Scientist: The target is a DUF2188 domain-containing protein from Amycolatopsis: MAEGDVQTFYSERDGKWKNQVEGRKRASSTSDTKAEAQQAGRELAKNRGVTHVVRKKDGEIAETHDYS

The starting binder is an antibody Fv: VH: EVQLVESGGGLVQPGGSLRLSCAASGFTIGLFIIDWVRQAPGKGLEWVADVDALLNREIYNQRFKGRFTLSVDRSKNTLYLQMNSLRAEDTAVYYCARKIFSSGQLDYWGQGTLVTVSS VL: DIQMTQSPSSLSASVGDRVTITCKASQDIDEWLAWYQQKPGKAPKLLIYSADLLATGVPSRFSGSGSGTDFTLTISSLQPEDFATYYCQQAYDSLSTFGQGTKVEIK

A model of the two together, with the target as the first chain:
């Protein structure tokens, strides 16, 4: 995954789905549902021209979409 | 059952090369981040590298100065650590472990494989 | 590099004792910290992640606390099977680092 890619993942610590830009420590957004977080993450990745990665709760990659 | 099994360790002379294997079962190795961690005899744990194979992302501990290279054979569900220009200080047990992306913890570890670098 | 410093390096305690191990980070790592137990001749085993979350199958006598730079692993009532070396790990930086370890010996 290249620097700046967007990851959608579940945080057990916070009980929320999050979007995080690779190379940044804080999430760009949080949501109560996977669907909401995935939609926000997709738009963020499109706007940045990067790859959007969606992970299952166990960390397994479920989907990747390249917007570069 | 999630399992990781390392192999390929052994005795090698300084300046030599060795390729370690990490075979996964119970999950698809290319869809998780996998780490290599080593432990010199009587010493602590030292992070070596990780790979996110589907995304072609590899991060290495810079103290090894490009001597180590990761690769993944998805058809065999196996991660390799190629170690070149080996030195005595590379003597260690080498573990592979699965990393959980969200919190960065290593939830499953292999049993380790011993590499001895000795003249 | 983020340095992780554990205290003490070793300790001796009796069965039933409360044991506290500390880990200090050289910079703020928020709650990106894990604890591992390693018994002689075995691979490390995950105990705690995200500073205070208990890993699956780990006895409730183990607990973690802290955030920022100062973290603690507590064993509320030491058992004979808890003889081991304990390591903290920061997962804040892509270049992950471990503490030097704390060896717990049972008297």
């Amino acid at each position: 995954m290249a620097e700046g890619d967007v990851q959608t993942f579940y945080s057990e610590r916070d009980g929320k789905w999050k979007n995080q830009v690779e190379g940044r420590k804080r999430a760009s957004s949080t949501s109560d549902t996977k669907a909401e977080a995935q939609q926000a993450g997709r738009e963020l990745a499109k706007n940045r021209g990067v790859t959007h990665v969606v992970r299952k709760k166990d960390g397994e990659i479920a989907e990747t979409h390249d917007y570069s | 059952e999630v399992q990781l099994v390392e192999s390929g360790g052994g005795l090698v002379q300084p300046g030599g090369s060795l390729r370690l294997s990490c075979a996964a079962s119970g999950f698809t190795i290319g869809l998780f981040i996998i780490d290599w961690v080593r432990q010199a005899p009587g010493k602590g744990l030292e992070w070596v590298a990780d790979v996110d194979a589907l995304l072609n992302r590899e991060i290495y501990n810079q103290r090894f100065k490009g001597r180590f290279t990761l690769s993944v054979d998805r058809s065999k569900n196996t991660l390799y650590l190629q170690m070149n220009s080996l030195r005595a200080e590379d003597t260690a047990v080498y573990y592979c472990a699965r990393k959980i992306f969200s919190s960065g913890q290593l939830d499953y570890w292999g049993q380790g494989t011993l590499v001895t670098v000795s003249s | 590099d983020i340095q992780m410093t554990q205290s003490p390096s070793s300790l001796s305690a009796s069965v039933g004792d409360r044991v506290t191990i500390t880990c200090k980070a050289s910079q703020d790592i928020d709650e990106w910290l894990a604890w591992y137990q390693q018994k002689p001749g075995k691979a490390p085993k995950l105990l705690i992640y995200s500073a205070d979350l208990l890993a699956t199958g780990v006895p409730s006598r183990f607990s973690g606390s802290g955030s920022g730079t100062d973290f603690t692993l507590t064993i509320s009532s030491l058992q004979p099977e808890d003889f081991a070396t304990y390591y903290c790990q920061q997962a804040y930086d892509s270049l992950s680092t471990f503490g030097q370890g704390t060896k717990v010996e049972i008297k």

Where do they meet?

Colleague: Every structure and binding outcome here is computed, not measured. Numbering is sequential along each chain, and binder residues carry VH or VL. The VH loops cover target strand residues Gln7, Phe9, Val53 and Arg55, plus the loop from Asp58 to Ile61. VL meets target Glu12, Arg13 and Lys25.

Scientist: What does VH Asp52 to Glu do? In CDR-H2, the aspartate forms a salt bridge with target Arg55.

Colleague: This mutant is strongly favored by the calculation and becomes the working design. Glutamate keeps the bridge and also rests against target Ile61. Its extra methylene probably lets it reach the charge while adding nonpolar contact.

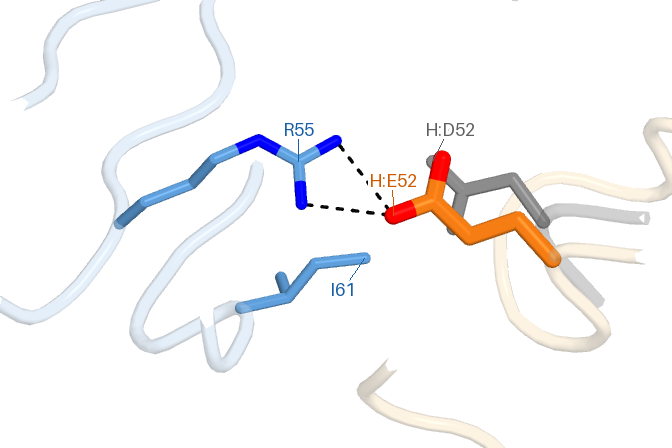
VH Asp52 to Glu, with the old side chain gray, the new one orange, and target Arg55 and Ile61 blue. Dashes in these pictures mark polar contacts in a single prediction; only those that persist from model to model count as bonds in the text.

Scientist: What about VH Ser102 to Ala with VL Glu31 to Tyr? The serine touches target Phe9, and the glutamate target Arg13.

Colleague: The calculation favors the pair, so both carry forward. Each new residue keeps the same partner. Alanine may suit the nonpolar phenyl ring, and tyrosine can lie along an arginine, but their contributions cannot be separated.

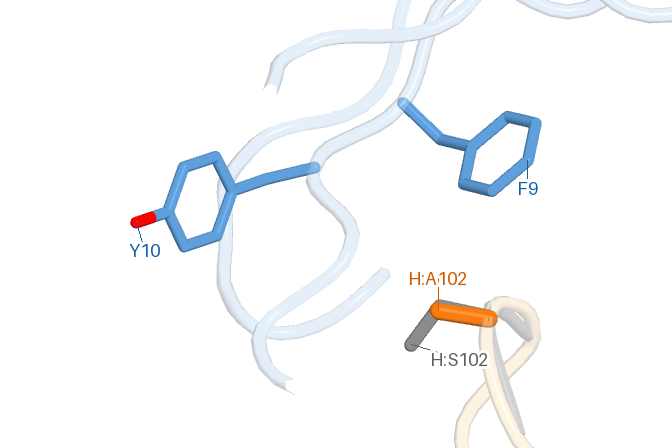
VH Ser102 to Ala, beside target Phe9 and Tyr10.

Scientist: And VH Leu31 to Gln with VL Tyr31 to Glu? The leucine, in CDR-H1, lies against target Glu60 and Ile61 and hydrogen-bonds backbone to backbone with the latter. The tyrosine touches target Arg13.

Colleague: That combination is disfavored, and the working design stands. Glutamine keeps the backbone bond and adds another hydrogen bond to the Ile61 backbone, but stops packing against that residue. Glutamate forms a salt bridge with Arg13. The new polar contacts may not repay lost packing, though either mutation could be responsible.

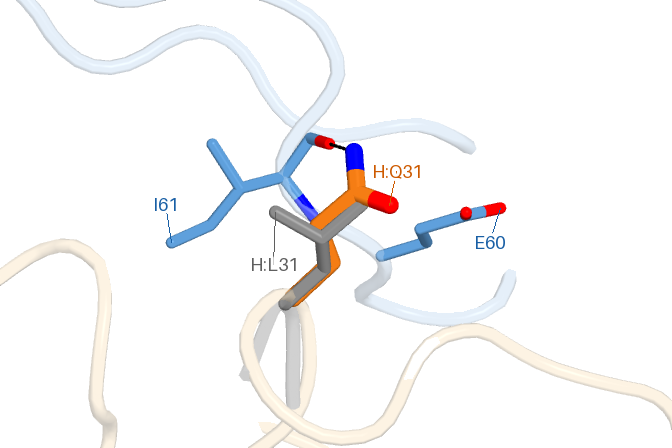
VH Leu31 to Gln, beside target Glu60 and Ile61.

Scientist: How does VH Leu31 to Thr fare alone, at that same contact with target Glu60 and Ile61?

Colleague: It comes out about even, so leucine stays. Threonine retains the backbone bond and hydrogen-bonds to Glu60, perhaps offsetting the packing it loses against Ile61.

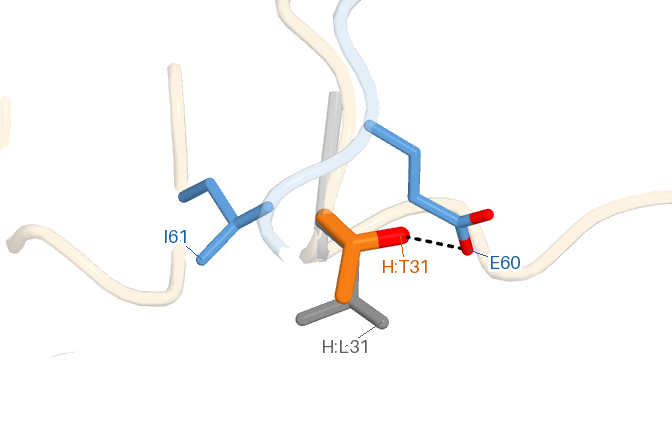
VH Leu31 to Thr, with target Glu60 and Ile61.

Scientist: Take VH Phe32 to Asp with VH Phe101 to Trp. The first ring covers target Asp58, Gly59 and Glu60; the second, in CDR-H3, meets target Gln7, Phe9 and Arg55.

Colleague: The calculation strongly disfavors this mutant, and it is dropped. No reliable binding arrangement emerges, so its contacts are unknown. Aspartate might be repelled by the acidic loop, or tryptophan might be too bulky.

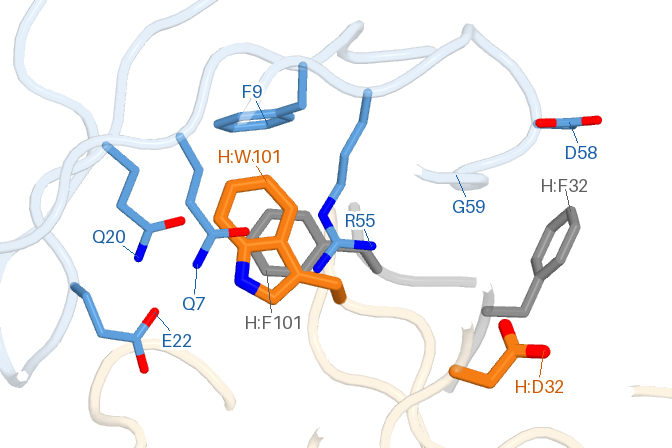
VH Phe32 to Asp and VH Phe101 to Trp, with target residues including Gln7, Phe9, Arg55 and Asp58.

Scientist: What of VL Tyr92 to Thr? This CDR-L3 tyrosine leans on target Lys25 and makes a backbone hydrogen bond with it.

Colleague: Threonine is disfavored, so tyrosine remains. The smaller residue has no consistent target contact, and the salt bridge between VH Arg57 and target Glu22 also disappears. The ring probably supplies the reach needed to meet Lys25.

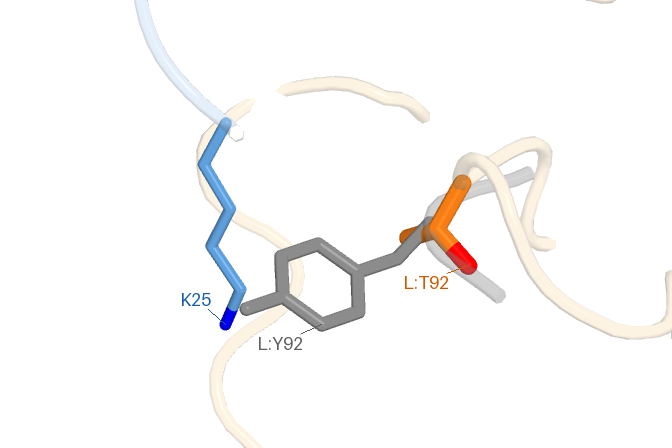
VL Tyr92 to Thr, near target Lys25.

Scientist: Consider the reversal, VH Glu52 to Asp. The glutamate pairs with target Arg55 and touches target Ile61.

Colleague: Going back is disfavored by the calculation, and glutamate stays. Aspartate still bridges to Arg55 but misses Ile61, supporting the idea that length matters even at equal charge.

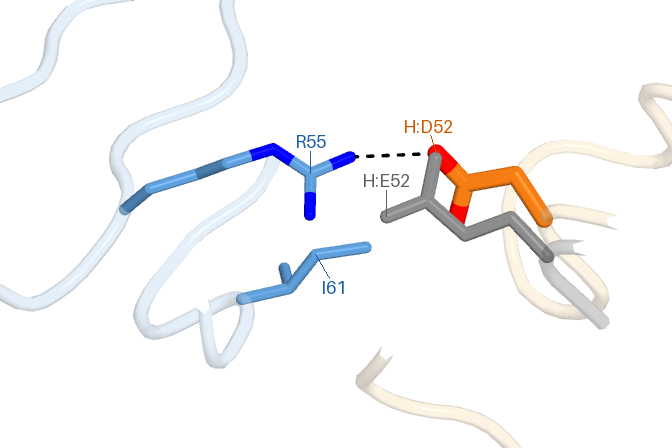
VH Glu52 to Asp, with target Arg55 and Ile61.

Scientist: And VH Glu52 to Trp, replacing that same partner of target Arg55 and Ile61?

Colleague: It is heavily disfavored and set aside. Tryptophan loses both contacts and touches target Met1 instead, while VL Tyr92 loses its hydrogen bond to target Lys25. The position seems to need a negative charge with suitable reach, which bulk cannot replace.

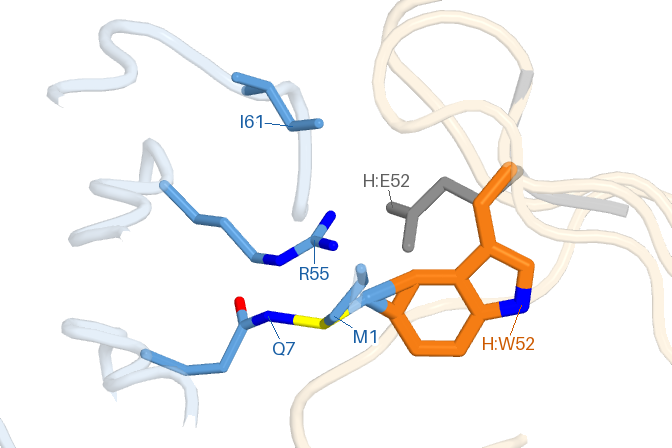
VH Glu52 to Trp, among target Met1, Gln7, Arg55 and Ile61.

Scientist: What happens with VL Tyr49 to Lys? This framework tyrosine sits against target Glu12 and hydrogen-bonds to it.

Colleague: The calculation has no clear preference, and the working design keeps tyrosine. Lysine forms a salt bridge with Glu12, apparently a fair exchange for the hydrogen bond and ring contact.

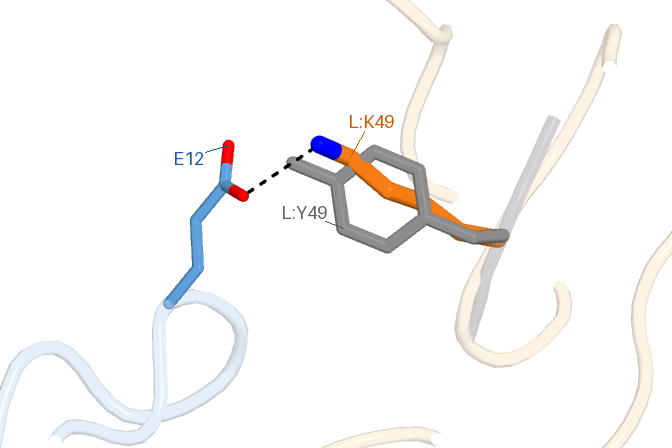
VL Tyr49 to Lys, beside target Glu12.

Scientist: How about VH Leu54 to Val with VL Leu53 to Ile? They touch target Ile61 and Arg13, respectively.

Colleague: The prediction hardly moves, and neither is adopted. Both replacements keep those partners, suggesting that these spots tolerate similar aliphatic shapes.

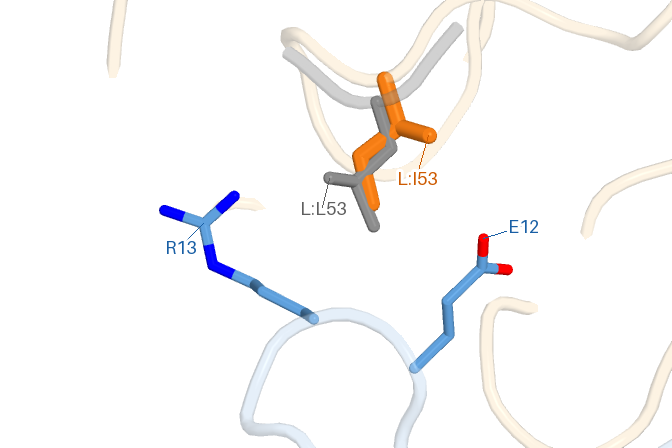
VL Leu53 to Ile, near target Glu12 and Arg13.

Scientist: In CDR-H3, what about VH Ile100 to His with VH Gln105 to Arg? The isoleucine only grazes target Asp58, and the glutamine has no regular target partner.

Colleague: Together they are favored by the calculation and join the working design. Histidine settles against Asp58 and hydrogen-bonds to the backbone of target Lys57 and Asp58. Arginine makes a salt bridge with target Glu12. Both plausibly help by giving underused positions complementary polar partners, though neither is tested alone.

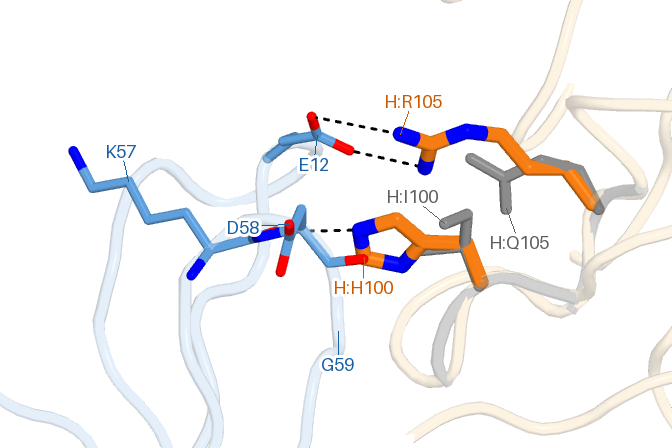
VH Ile100 to His and VH Gln105 to Arg, with target Glu12, Lys57, Asp58 and Gly59.

Scientist: And VH Arg57 to Lys with VL Asp93 to Ser? The arginine forms a salt bridge with target Glu22; the aspartate makes no lasting target contact.

Colleague: This mutant is neither favored nor disfavored, and is not kept. Lysine gives up the bridge and touches target Met1, while serine remains unengaged. The bridge may contribute little, or the new contact may compensate.

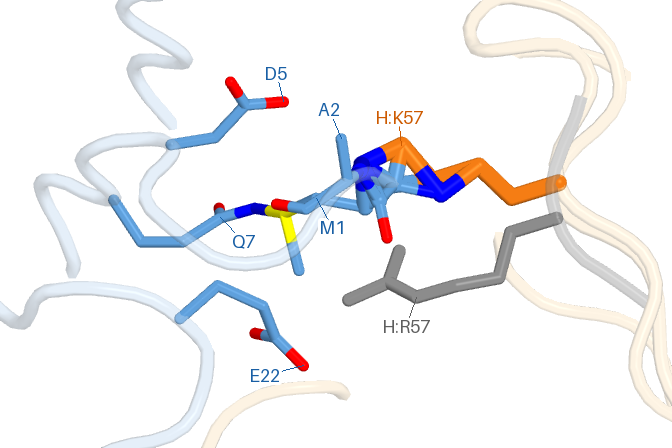
VH Arg57 to Lys, with target residues including Met1 and Glu22.

Scientist: What does VL Ile29 to Val do? This CDR-L1 isoleucine has no persistent contact with the target.

Colleague: The outcome is essentially unchanged, so isoleucine stays. Valine finds no partner either, which probably explains the indifference.

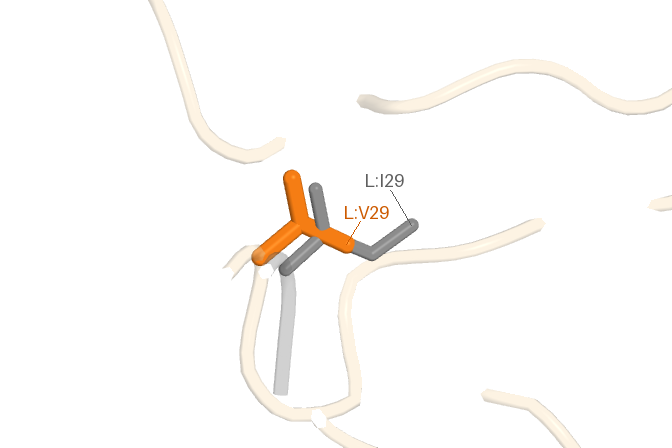
VL Ile29 to Val, with no target residue close enough to draw.

Scientist: Suppose VH Arg57 to Lys accompanies VL Ile29 to Val, changing both the partner of target Glu22 and that unengaged isoleucine.

Colleague: The calculation puts it about level with the working design, which stands. Lysine again trades Glu22 for target Met1, and valine makes no stable contact. That bridge again looks dispensable.

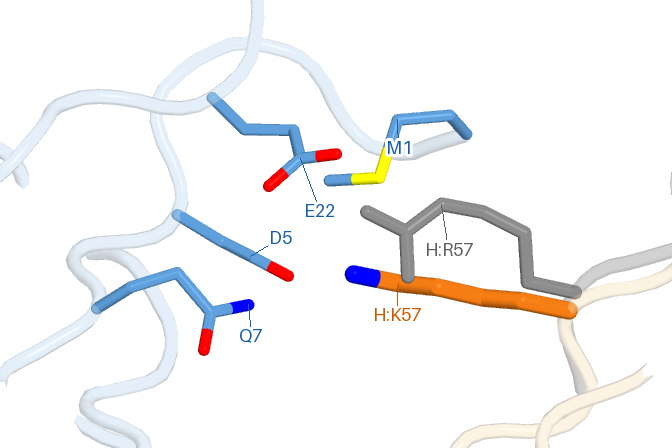
VH Arg57 to Lys, near target Met1, Asp5, Gln7 and Glu22.

Scientist: What about VL Ala91 to Ser with VL Leu95 to Thr? Neither CDR-L3 residue consistently touches the target.

Colleague: They make little difference and are not carried forward. Neither new hydroxyl finds a target partner, presumably because both lie too far away.

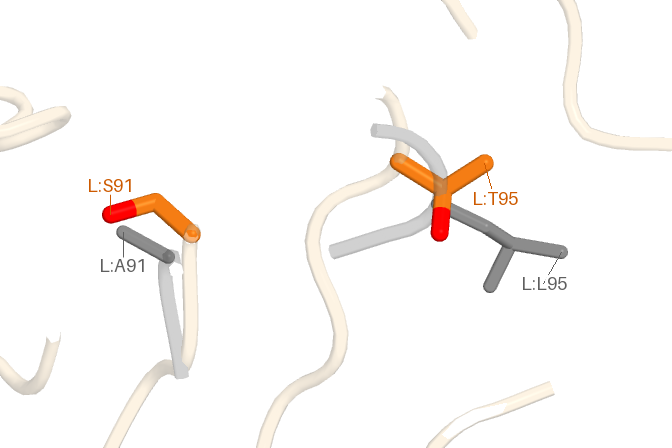
VL Ala91 to Ser and VL Leu95 to Thr, with no target residue near enough to show.

Scientist: And VH Leu31 to Tyr with VH Arg105 to Gly? The leucine contacts target Glu60 and Ile61, and the arginine pairs with target Glu12.

Colleague: The pair is strongly disfavored by the calculation and discarded. Tyrosine preserves leucine's contacts, but glycine loses the salt bridge. VH His100 also leaves target Lys57 and Asp58 to hydrogen-bond with Glu12. This suggests a disturbed CDR-H3, although a cost from tyrosine cannot be excluded.

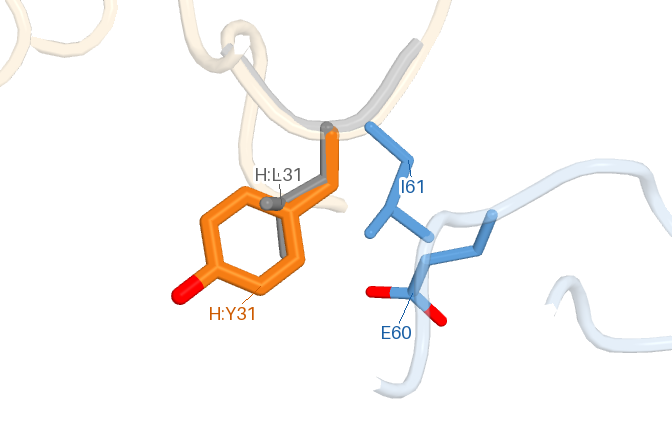
VH Leu31 to Tyr, beside target Glu60 and Ile61.

Scientist: Which design is best overall?

Colleague: The calculation strongly favors the working design over the start, with a confidently predicted interface. It carries VH Asp52 to Glu, VH Ile100 to His, VH Ser102 to Ala, VH Gln105 to Arg and VL Glu31 to Tyr: VH: EVQLVESGGGLVQPGGSLRLSCAASGFTIGLFIIDWVRQAPGKGLEWVADVEALLNREIYNQRFKGRFTLSVDRSKNTLYLQMNSLRAEDTAVYYCARKHFASGRLDYWGQGTLVTVSS VL: DIQMTQSPSSLSASVGDRVTITCKASQDIDYWLAWYQQKPGKAPKLLIYSADLLATGVPSRFSGSGSGTDFTLTISSLQPEDFATYYCQQAYDSLSTFGQGTKVEIK

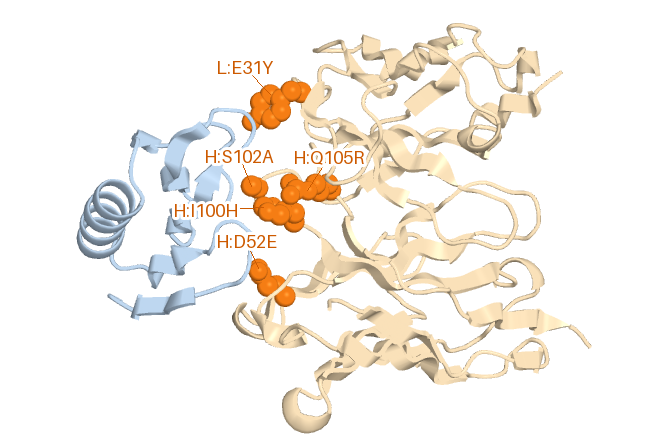
The whole final complex, target pale blue and binder pale orange, with side chains that differ from the start as orange spheres.

Scientist: So what does this target want from a binder?

Colleague: Most clearly, the predictions favor glutamate at VH 52, reaching both target Arg55 and Ile61, and tyrosine at VL 92 against target Lys25. As pairs, they favor hydrogen-bonding VH His100 at the target's Asp58 loop with positive VH Arg105 at target Glu12, and small VH Ala102 on target Phe9 with aromatic VL Tyr31 on target Arg13.

The modelled interface also rests on the rings of VH Phe32 and VH Phe101, and on VH leucines 31, 54 and 55 around target Ileu61's neighborhood. The predictions argue against shorter or bulky uncharged residues at VH 52, shrinking VL 92, combining an acid at VH 32 with a larger ring at VH 101, and combining tyrosine at VH 31 with glycine at VH 105. An added salt bridge or hydrogen bond does not by itself ensure better predicted binding.